# Side-chain replacements in a minibinder against a toxin-antitoxin repressor

The target was the cytotoxic translational repressor of a toxin-antitoxin stability system from Alphaproteobacteria.

Target sequence: MQPKKAKAIMDAINKFAAAPNAKHNNVAALNNVSGGFRLRIGDWRASFTLDADAGDVDVFEISPRGGAYR

Starting binder: PRNIVAFTRIFIAAFEAQASPEALEELRDSTRRLRRLLDELEAAGATDDSSLSPEARREFRREFRVFAALGIEVYMEDSGGESFTLRFRYRLQQ

Computed backbone of the complex, before any changes:
Amino acid sequence: MQPKKAKAIMDAINKFAAAPNAKHNNVAALNNVSGGFRLRIGDWRASFTLDADAGDVDVFEISPRGGAYR
Amino acid sequence: PRNIVAFTRIFIAAFEAQASPEALEELRDSTRRLRRLLDELEAAGATDDSSLSPEARREFRREFRVFAALGIEVYMEDSGGESFTLRFRYRLQQ
Repeated sequence: MQPKKAKAIMDAINKFAAAPNAKHNNVAALNNVSGGFRLRIGDWRASFTLDADAGDVDVFEISPRGGAYR
Repeated sequence: PRNIVAFTRIFIAAFEAQASPEALEELRDSTRRLRRLLDELEAAGATDDSSLSPEARREFRREFRVFAALGIEVYMEDSGGESFTLRFRYRLQQ
């Protein structure tokens, strides 16, 4: 992963976290993680929790998109 | 399994976006060592946490502890297994 892609992913997480009630076609709620979300950007997925009242973001997974490739 | 290289690049991006000039200077060498390790692992195709040598695992843990000592919340959880959990937490700007 190139450093500029890492920044773009962080910018996308912050964009969602700033307005979580708006429409975000690239974000889905995680069923088994309270306050948890998965964001897709390019070939990457980022999983995080958001406590919107406290303003806390906890990033806990970064993985490539797609299937059995790993 | 997680892509530890991608995770750590994203962590560094988050840190550098939020850190004071003093923290950036204090952690300059640690950040440089992490970037070098990430480049080596990516070139070797060893980007998953399950692919890390014991030496690489120790190096990540050492550097993450340096960041944690300055109050930057990043950690590796290694609870009795071969795999581990990587997390970092930050506060949104008010």

Every structure and every effect on binding described here was computed, not measured in an experiment.

## The binder's N terminus and first helix

The first mutant combined Pro1Glu, in the binder's opening loop, with Ala17Gln in its first helix. Neither original residue had steady contact with the target. This variant was predicted to bind more strongly than the starting design and became the parent. Glu1 only grazed target Trp44 and Gln17 made no lasting contact, while binder Leu92 traded target Gly55 for Ala18. These small shifts did not explain the gain.

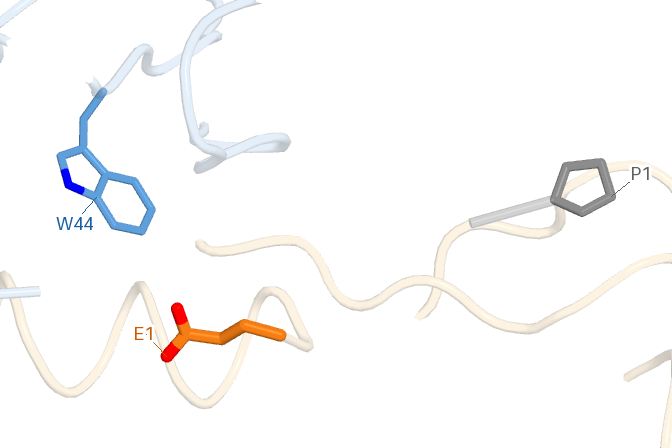
Pro1Glu near target Trp44, with the old binder laid onto the new pose, the old side chain gray, the new one orange and target residues blue. These views use one predicted model apiece and draw its polar contacts as dashes; the discussion ignores those that don't recur across predictions.

Next came Ile10Ala and Arg89Val. Ile10, in the first helix, lay against target Met1, Ala6, Ile9, Met10 and Ile62, while Arg89, on the second strand, formed a salt bridge with target Asp58. The computed call was far worse, and the parent stayed. No reliable pose emerged. Alanine may have underfilled the hydrophobic patch, and valine could not pair with a carboxylate, but the effects could not be separated.

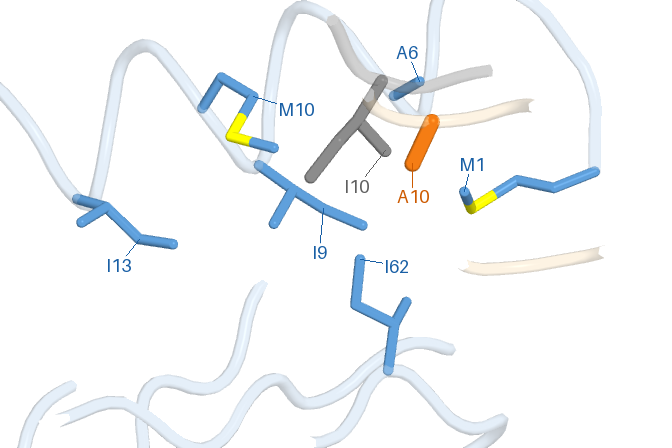
Ile10Ala among target Met1, Ala6, Ile9, Met10, Ile13 and Ile62.

Phe7His was paired with Leu27Val. Phe7 rested on target Met10, Val59 and Ile62, whereas Leu27, in the second helix, had no steady target contact. The predicted outcome for target engagement was a large loss. His7 kept Ile62 but otherwise lay against target Phe60 and Glu61, and Val27 stayed clear. The more polar ring probably suited the nonpolar surface poorly, though Val27 might have disturbed the binder's fold.

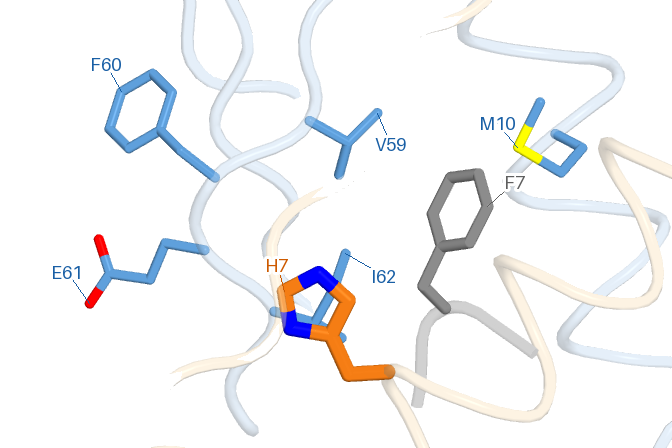
Phe7His beside target Met10, Val59, Phe60, Glu61 and Ile62.

## The strand pairing and the neighboring helix

Tyr75Leu and Arg89Tyr both changed partners of target Asp58. Tyr75, on the binder's first strand, packed against it and hydrogen-bonded to it, and Arg89 supplied a salt bridge. The mutant was modelled as a much weaker binder than the parent. Leu75 lost contact and Tyr89 merely leaned on Asp58, so the carboxylate may have been left short of polar partners.

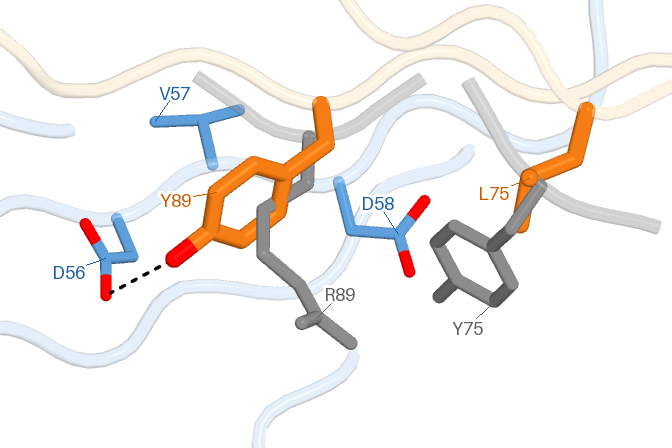
Arg89Tyr and Tyr75Leu near target Asp56, Val57 and Asp58.

Arg9Gln and Ala13Pro both fell in the first helix, where Arg9 brushed target Met1 and Ala6, and Ala13 sat against target Ala6 and Lys7. The prediction came out far worse, and the binder could not be placed with confidence. Proline lacks the amide hydrogen that a helix needs and was the likelier cause, although it was not tested alone.

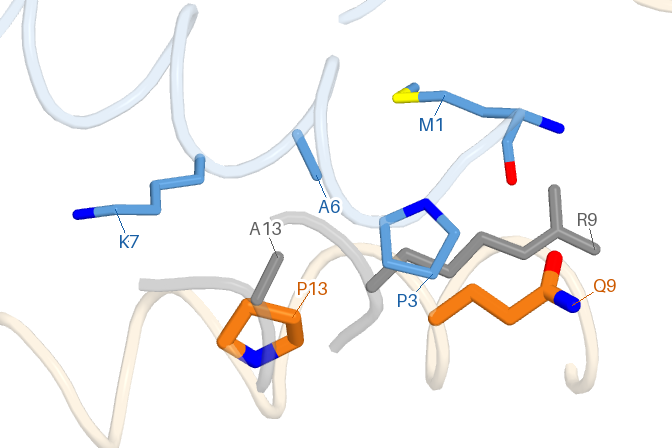
Ala13Pro and Arg9Gln near target Met1, Pro3, Ala6 and Lys7.

Another mutant joined Ile10Val, at the hydrophobic patch around target Met10, to Tyr90Trp on the second strand. Tyr90 hydrogen-bonded to target Asn14, packed against target Val57 and paired with its backbone. For modelled engagement, the result was a loss. Val10 no longer reached target Met1 or Ile9, while Trp90 kept the hydrogen bonds and added target Met10, Ile13 and Val59. The bulkier ring may have nudged the helix away despite touching more of the target.

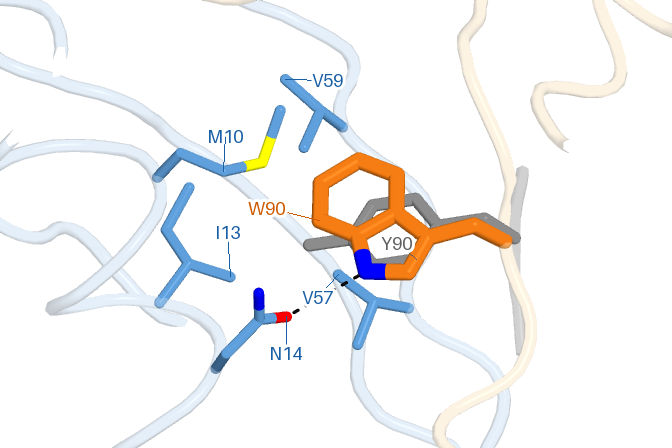
Tyr90Trp among target Met10, Ile13, Asn14, Val57 and Val59.

Glu1Asp and Asn3Val altered the opening loop. Glu1 grazed target Trp44, and Asn3 hydrogen-bonded to the backbone of target Phe60 and Ile62. In predicted binding this mutant was about the same as the parent, which was retained. Asp1 made no steady contact, and Val3 rested on target Glu61. The loop seemed able to exchange polar contacts for packing at little cost.

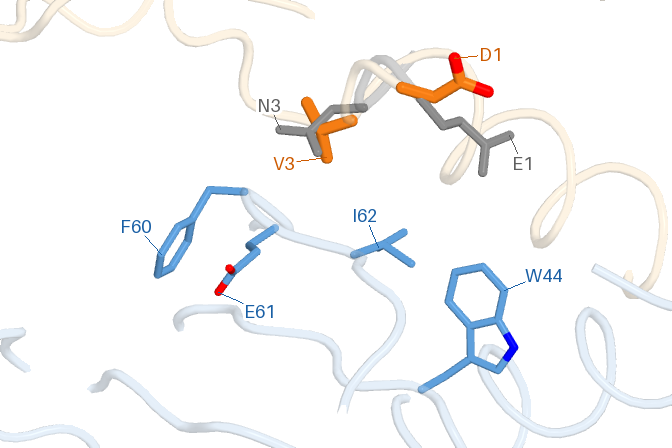
Asn3Val and Glu1Asp near target Trp44, Phe60, Glu61 and Ile62.

Ile10Asp and Tyr90His replaced the isoleucine on the target's hydrophobic patch and the tyrosine bound to target Asn14 and Val57. The computed verdict was far worse, with no dependable pose. Burying a carboxylate among methionines and isoleucines is costly, and the shorter histidine may also have fitted poorly in the tyrosine's place.

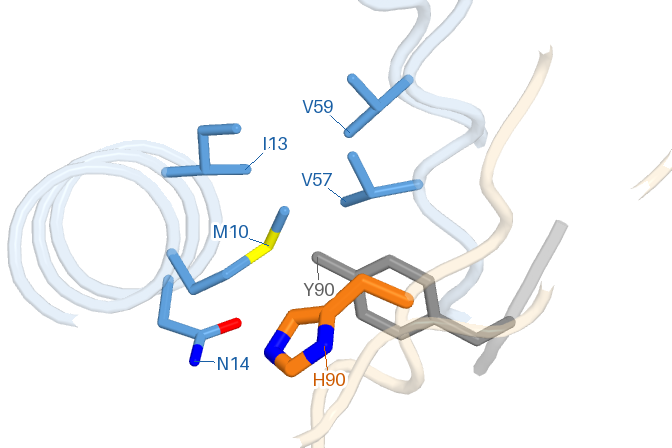
Tyr90His among target Met10, Ile13, Asn14, Val57 and Val59.

Arg87Gln and Tyr90Lys both lay on the second strand. Arg87 formed a salt bridge with target Asp58 and packed against target Phe60, while Tyr90 spanned target Asn14 and Val57. The expected effect on engagement was a large loss, and the pose was uncertain. The mutant had removed a charge from beside an aspartate and put one on a largely nonpolar surface, and either could have hurt.

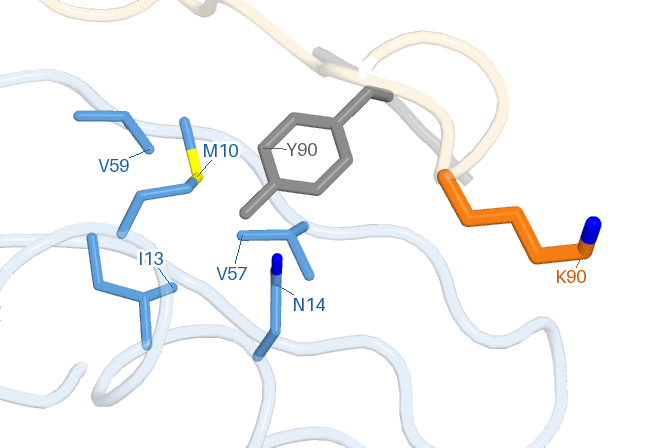
Tyr90Lys near target Met10, Ile13, Asn14, Val57 and Val59, with the variant laid onto the earlier design's pose.

## The hydrophobic patch and the target's aspartates

Phe7Arg removed the ring lying on target Met10, Val59 and Ile62, and Arg87Tyr removed a salt bridge to target Asp58. This variant was predicted to bind far more weakly than the parent. No trustworthy pose was found. Plausibly, the charged group and the aromatic ring had each landed on a surface better suited to the other.

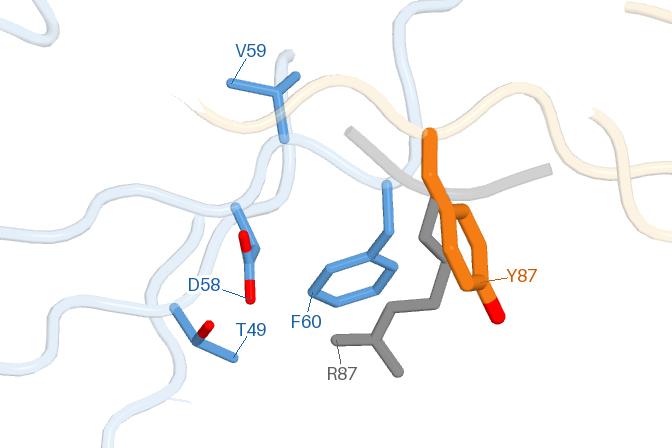
Arg87Tyr near target Thr49, Asp58, Val59 and Phe60.

Ile10Thr and Ala13Gly changed successive turns of the first helix, where Ile10 covered the hydrophobic patch and Ala13 met target Ala6 and Lys7. The modelled call was far worse, again without a reliable placement. Threonine brought a hydroxyl to a nonpolar site and glycine tends to loosen helices, so both may have contributed.

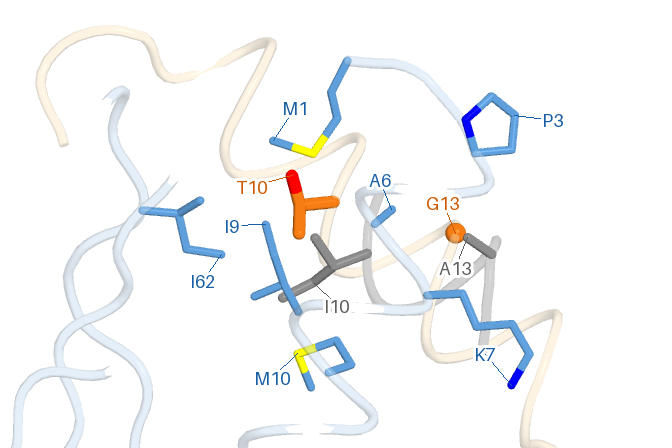
Ile10Thr and Ala13Gly near target Met1, Ala6, Lys7, Ile9, Met10 and Ile62.

Arg87Gln and Arg89Ile replaced the arginines that formed salt bridges with target Asp58. The predicted outcome for engagement was a large loss. Gln87 still hydrogen-bonded to Asp58 and touched target Phe60, and Ile89 lay against target Asp56 and Asp58. Binder Leu92 also slipped off target Asn14 and Ala18. Neutral side chains apparently compensated poorly for positive charge along this acidic strand.

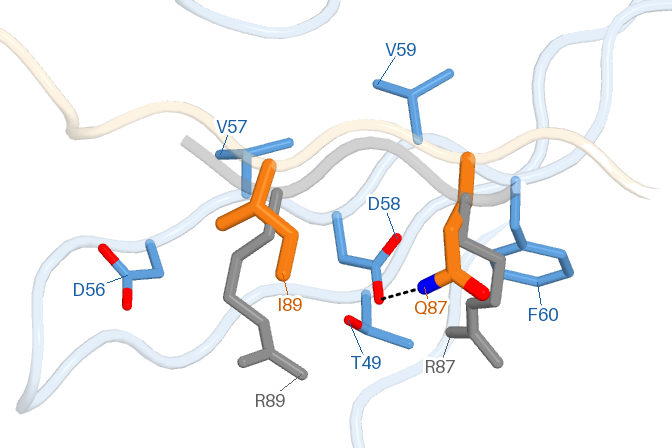
Arg87Gln and Arg89Ile along target Asp56, Val57, Asp58, Val59 and Phe60.

Phe7Asp came with Arg91Lys. Phe7 packed on target Met10, Val59 and Ile62, while Arg91, on the second strand, bonded to the backbone of target Ala54 and formed a salt bridge with target Asp56. The mutant was computed to be a weaker binder than the parent. The pose shifted, leaving Asp7 only skimming target Trp44, Pro64 and Tyr69, and binder Ile10 lost target Met10. Because Lys91 kept the arginine's interactions, the aspartate was the more likely cause.

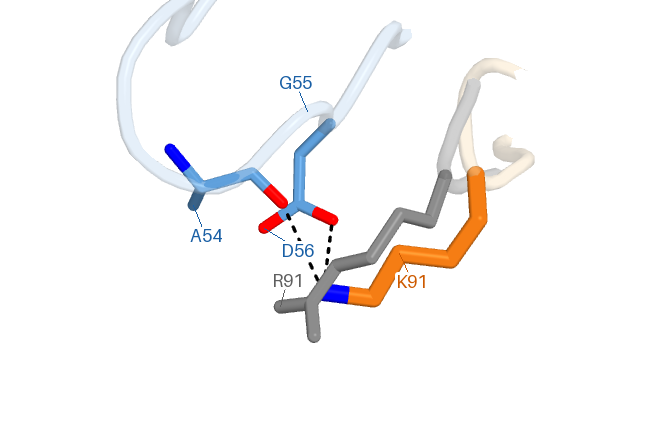
Arg91Lys beside target Ala54, Gly55 and Asp56.

## The rim of the interface and the helix face

Asn3Asp was combined with Pro54Arg. Asn3 hydrogen-bonded to the backbone of target Phe60 and Ile62, and Pro54, in the binder's third helix, had no steady target contact. The prediction was better, and this mutant became the parent. Asp3 packed against target Trp44 and paired backbone to backbone with Ile62, while Arg54 stayed away from the target. Asn3 had made those same contacts in the starting design, so they offered no clear explanation.

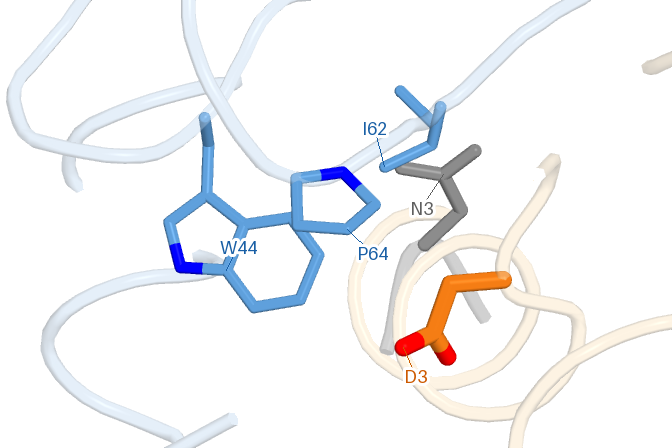
Asn3Asp near target Trp44, Ile62 and Pro64, with the old binder laid onto the new pose.

Phe11Leu and Arg89Lys followed. Phe11, in the first helix, had no steady target contact, and in this parent Arg89 simply packed against target Asp58. The modelled outcome for engagement was a loss. Lys89 formed a salt bridge with Asp58, Leu11 stayed off the target, and binder Phe88 lost target Met10. The smaller leucine may have loosened the binder's own packing; in any case, the added salt bridge was not enough.

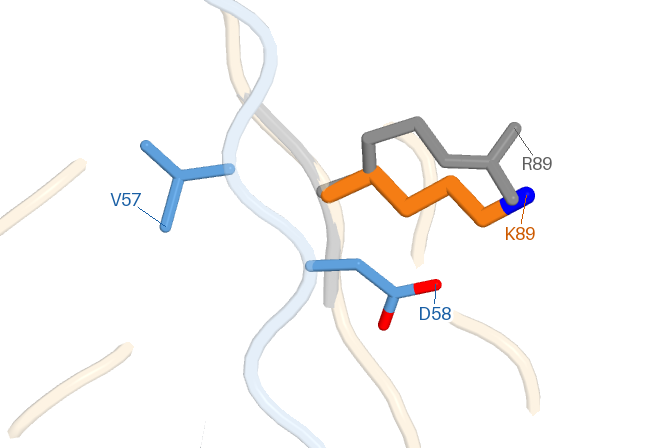
Arg89Lys beside target Val57 and Asp58.

Ile10Val returned, now with Ala14Ser. Ile10 lay against target Met1, Ala6, Ile9, Met10 and Ile62, and Ala14, a turn further along, touched target Met10. This variant was predicted to bind more strongly than the parent and replaced it. Val10 and Ser14 kept all those contacts, leaving the gain unexplained. Valine was evidently tolerated, which suggested that Tyr90Trp had caused the earlier loss with Ile10Val, although the parents differed.

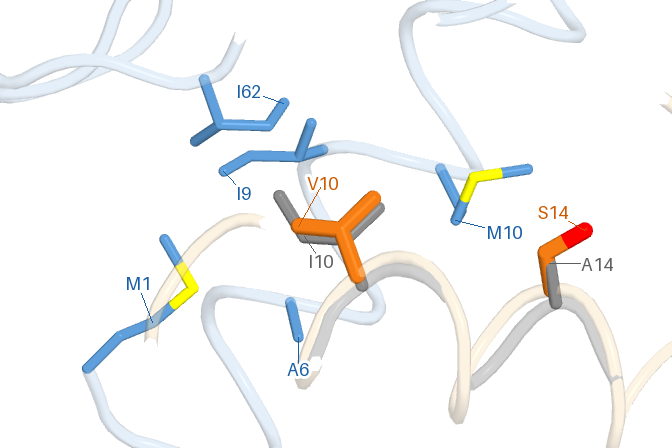
Ile10Val and Ala14Ser near target Met1, Ala6, Ile9, Met10 and Ile62.

## What the target asked of a binder

The best design carried Pro1Glu, Asn3Asp, Ile10Val, Ala14Ser, Ala17Gln and Pro54Arg. It had a confidently modelled interface and was predicted to bind far better than the starting design.

Final binder: ERDIVAFTRVFIASFEQQASPEALEELRDSTRRLRRLLDELEAAGATDDSSLSREARREFRREFRVFAALGIEVYMEDSGGESFTLRFRYRLQQ

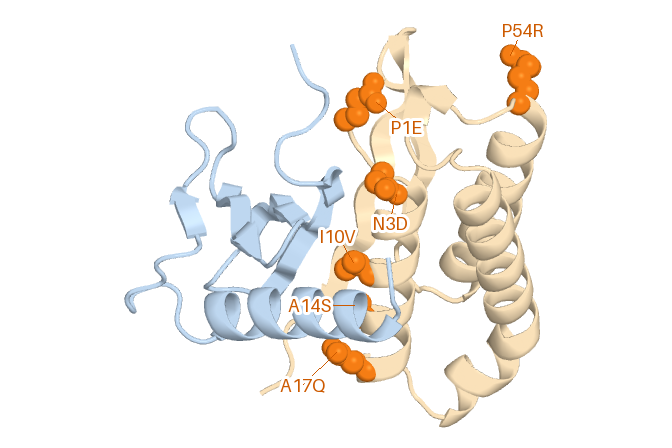
The whole final complex, with the target pale blue, the binder pale orange and side chains that differ from the start as orange spheres.

Replacements always came in pairs, so preferences at single positions remained inferences. On the first helix, the predictions favored phenylalanine at binder position 7 and valine or isoleucine at 10, covering the target's hydrophobic surface around Met10 and Ile62. They also favored alanine at 13, against target Ala6.

On the second strand, binder Phe88, Tyr90 and Leu92 paired with the backbone of target Val59, Val57 and Gly55. Tyrosine was preferred at 90, where it also hydrogen-bonded to target Asn14. Between these residues, the predictions favored arginines at 87, 89 and 91 facing target Asp58 and Asp56, with Tyr75 retained nearby. The opening loop was more permissive.

The predictions argued against polar or charged side chains at 7 and 10, alanine at 10, proline or glycine at 13, and loss of positive charge beside the target's aspartates.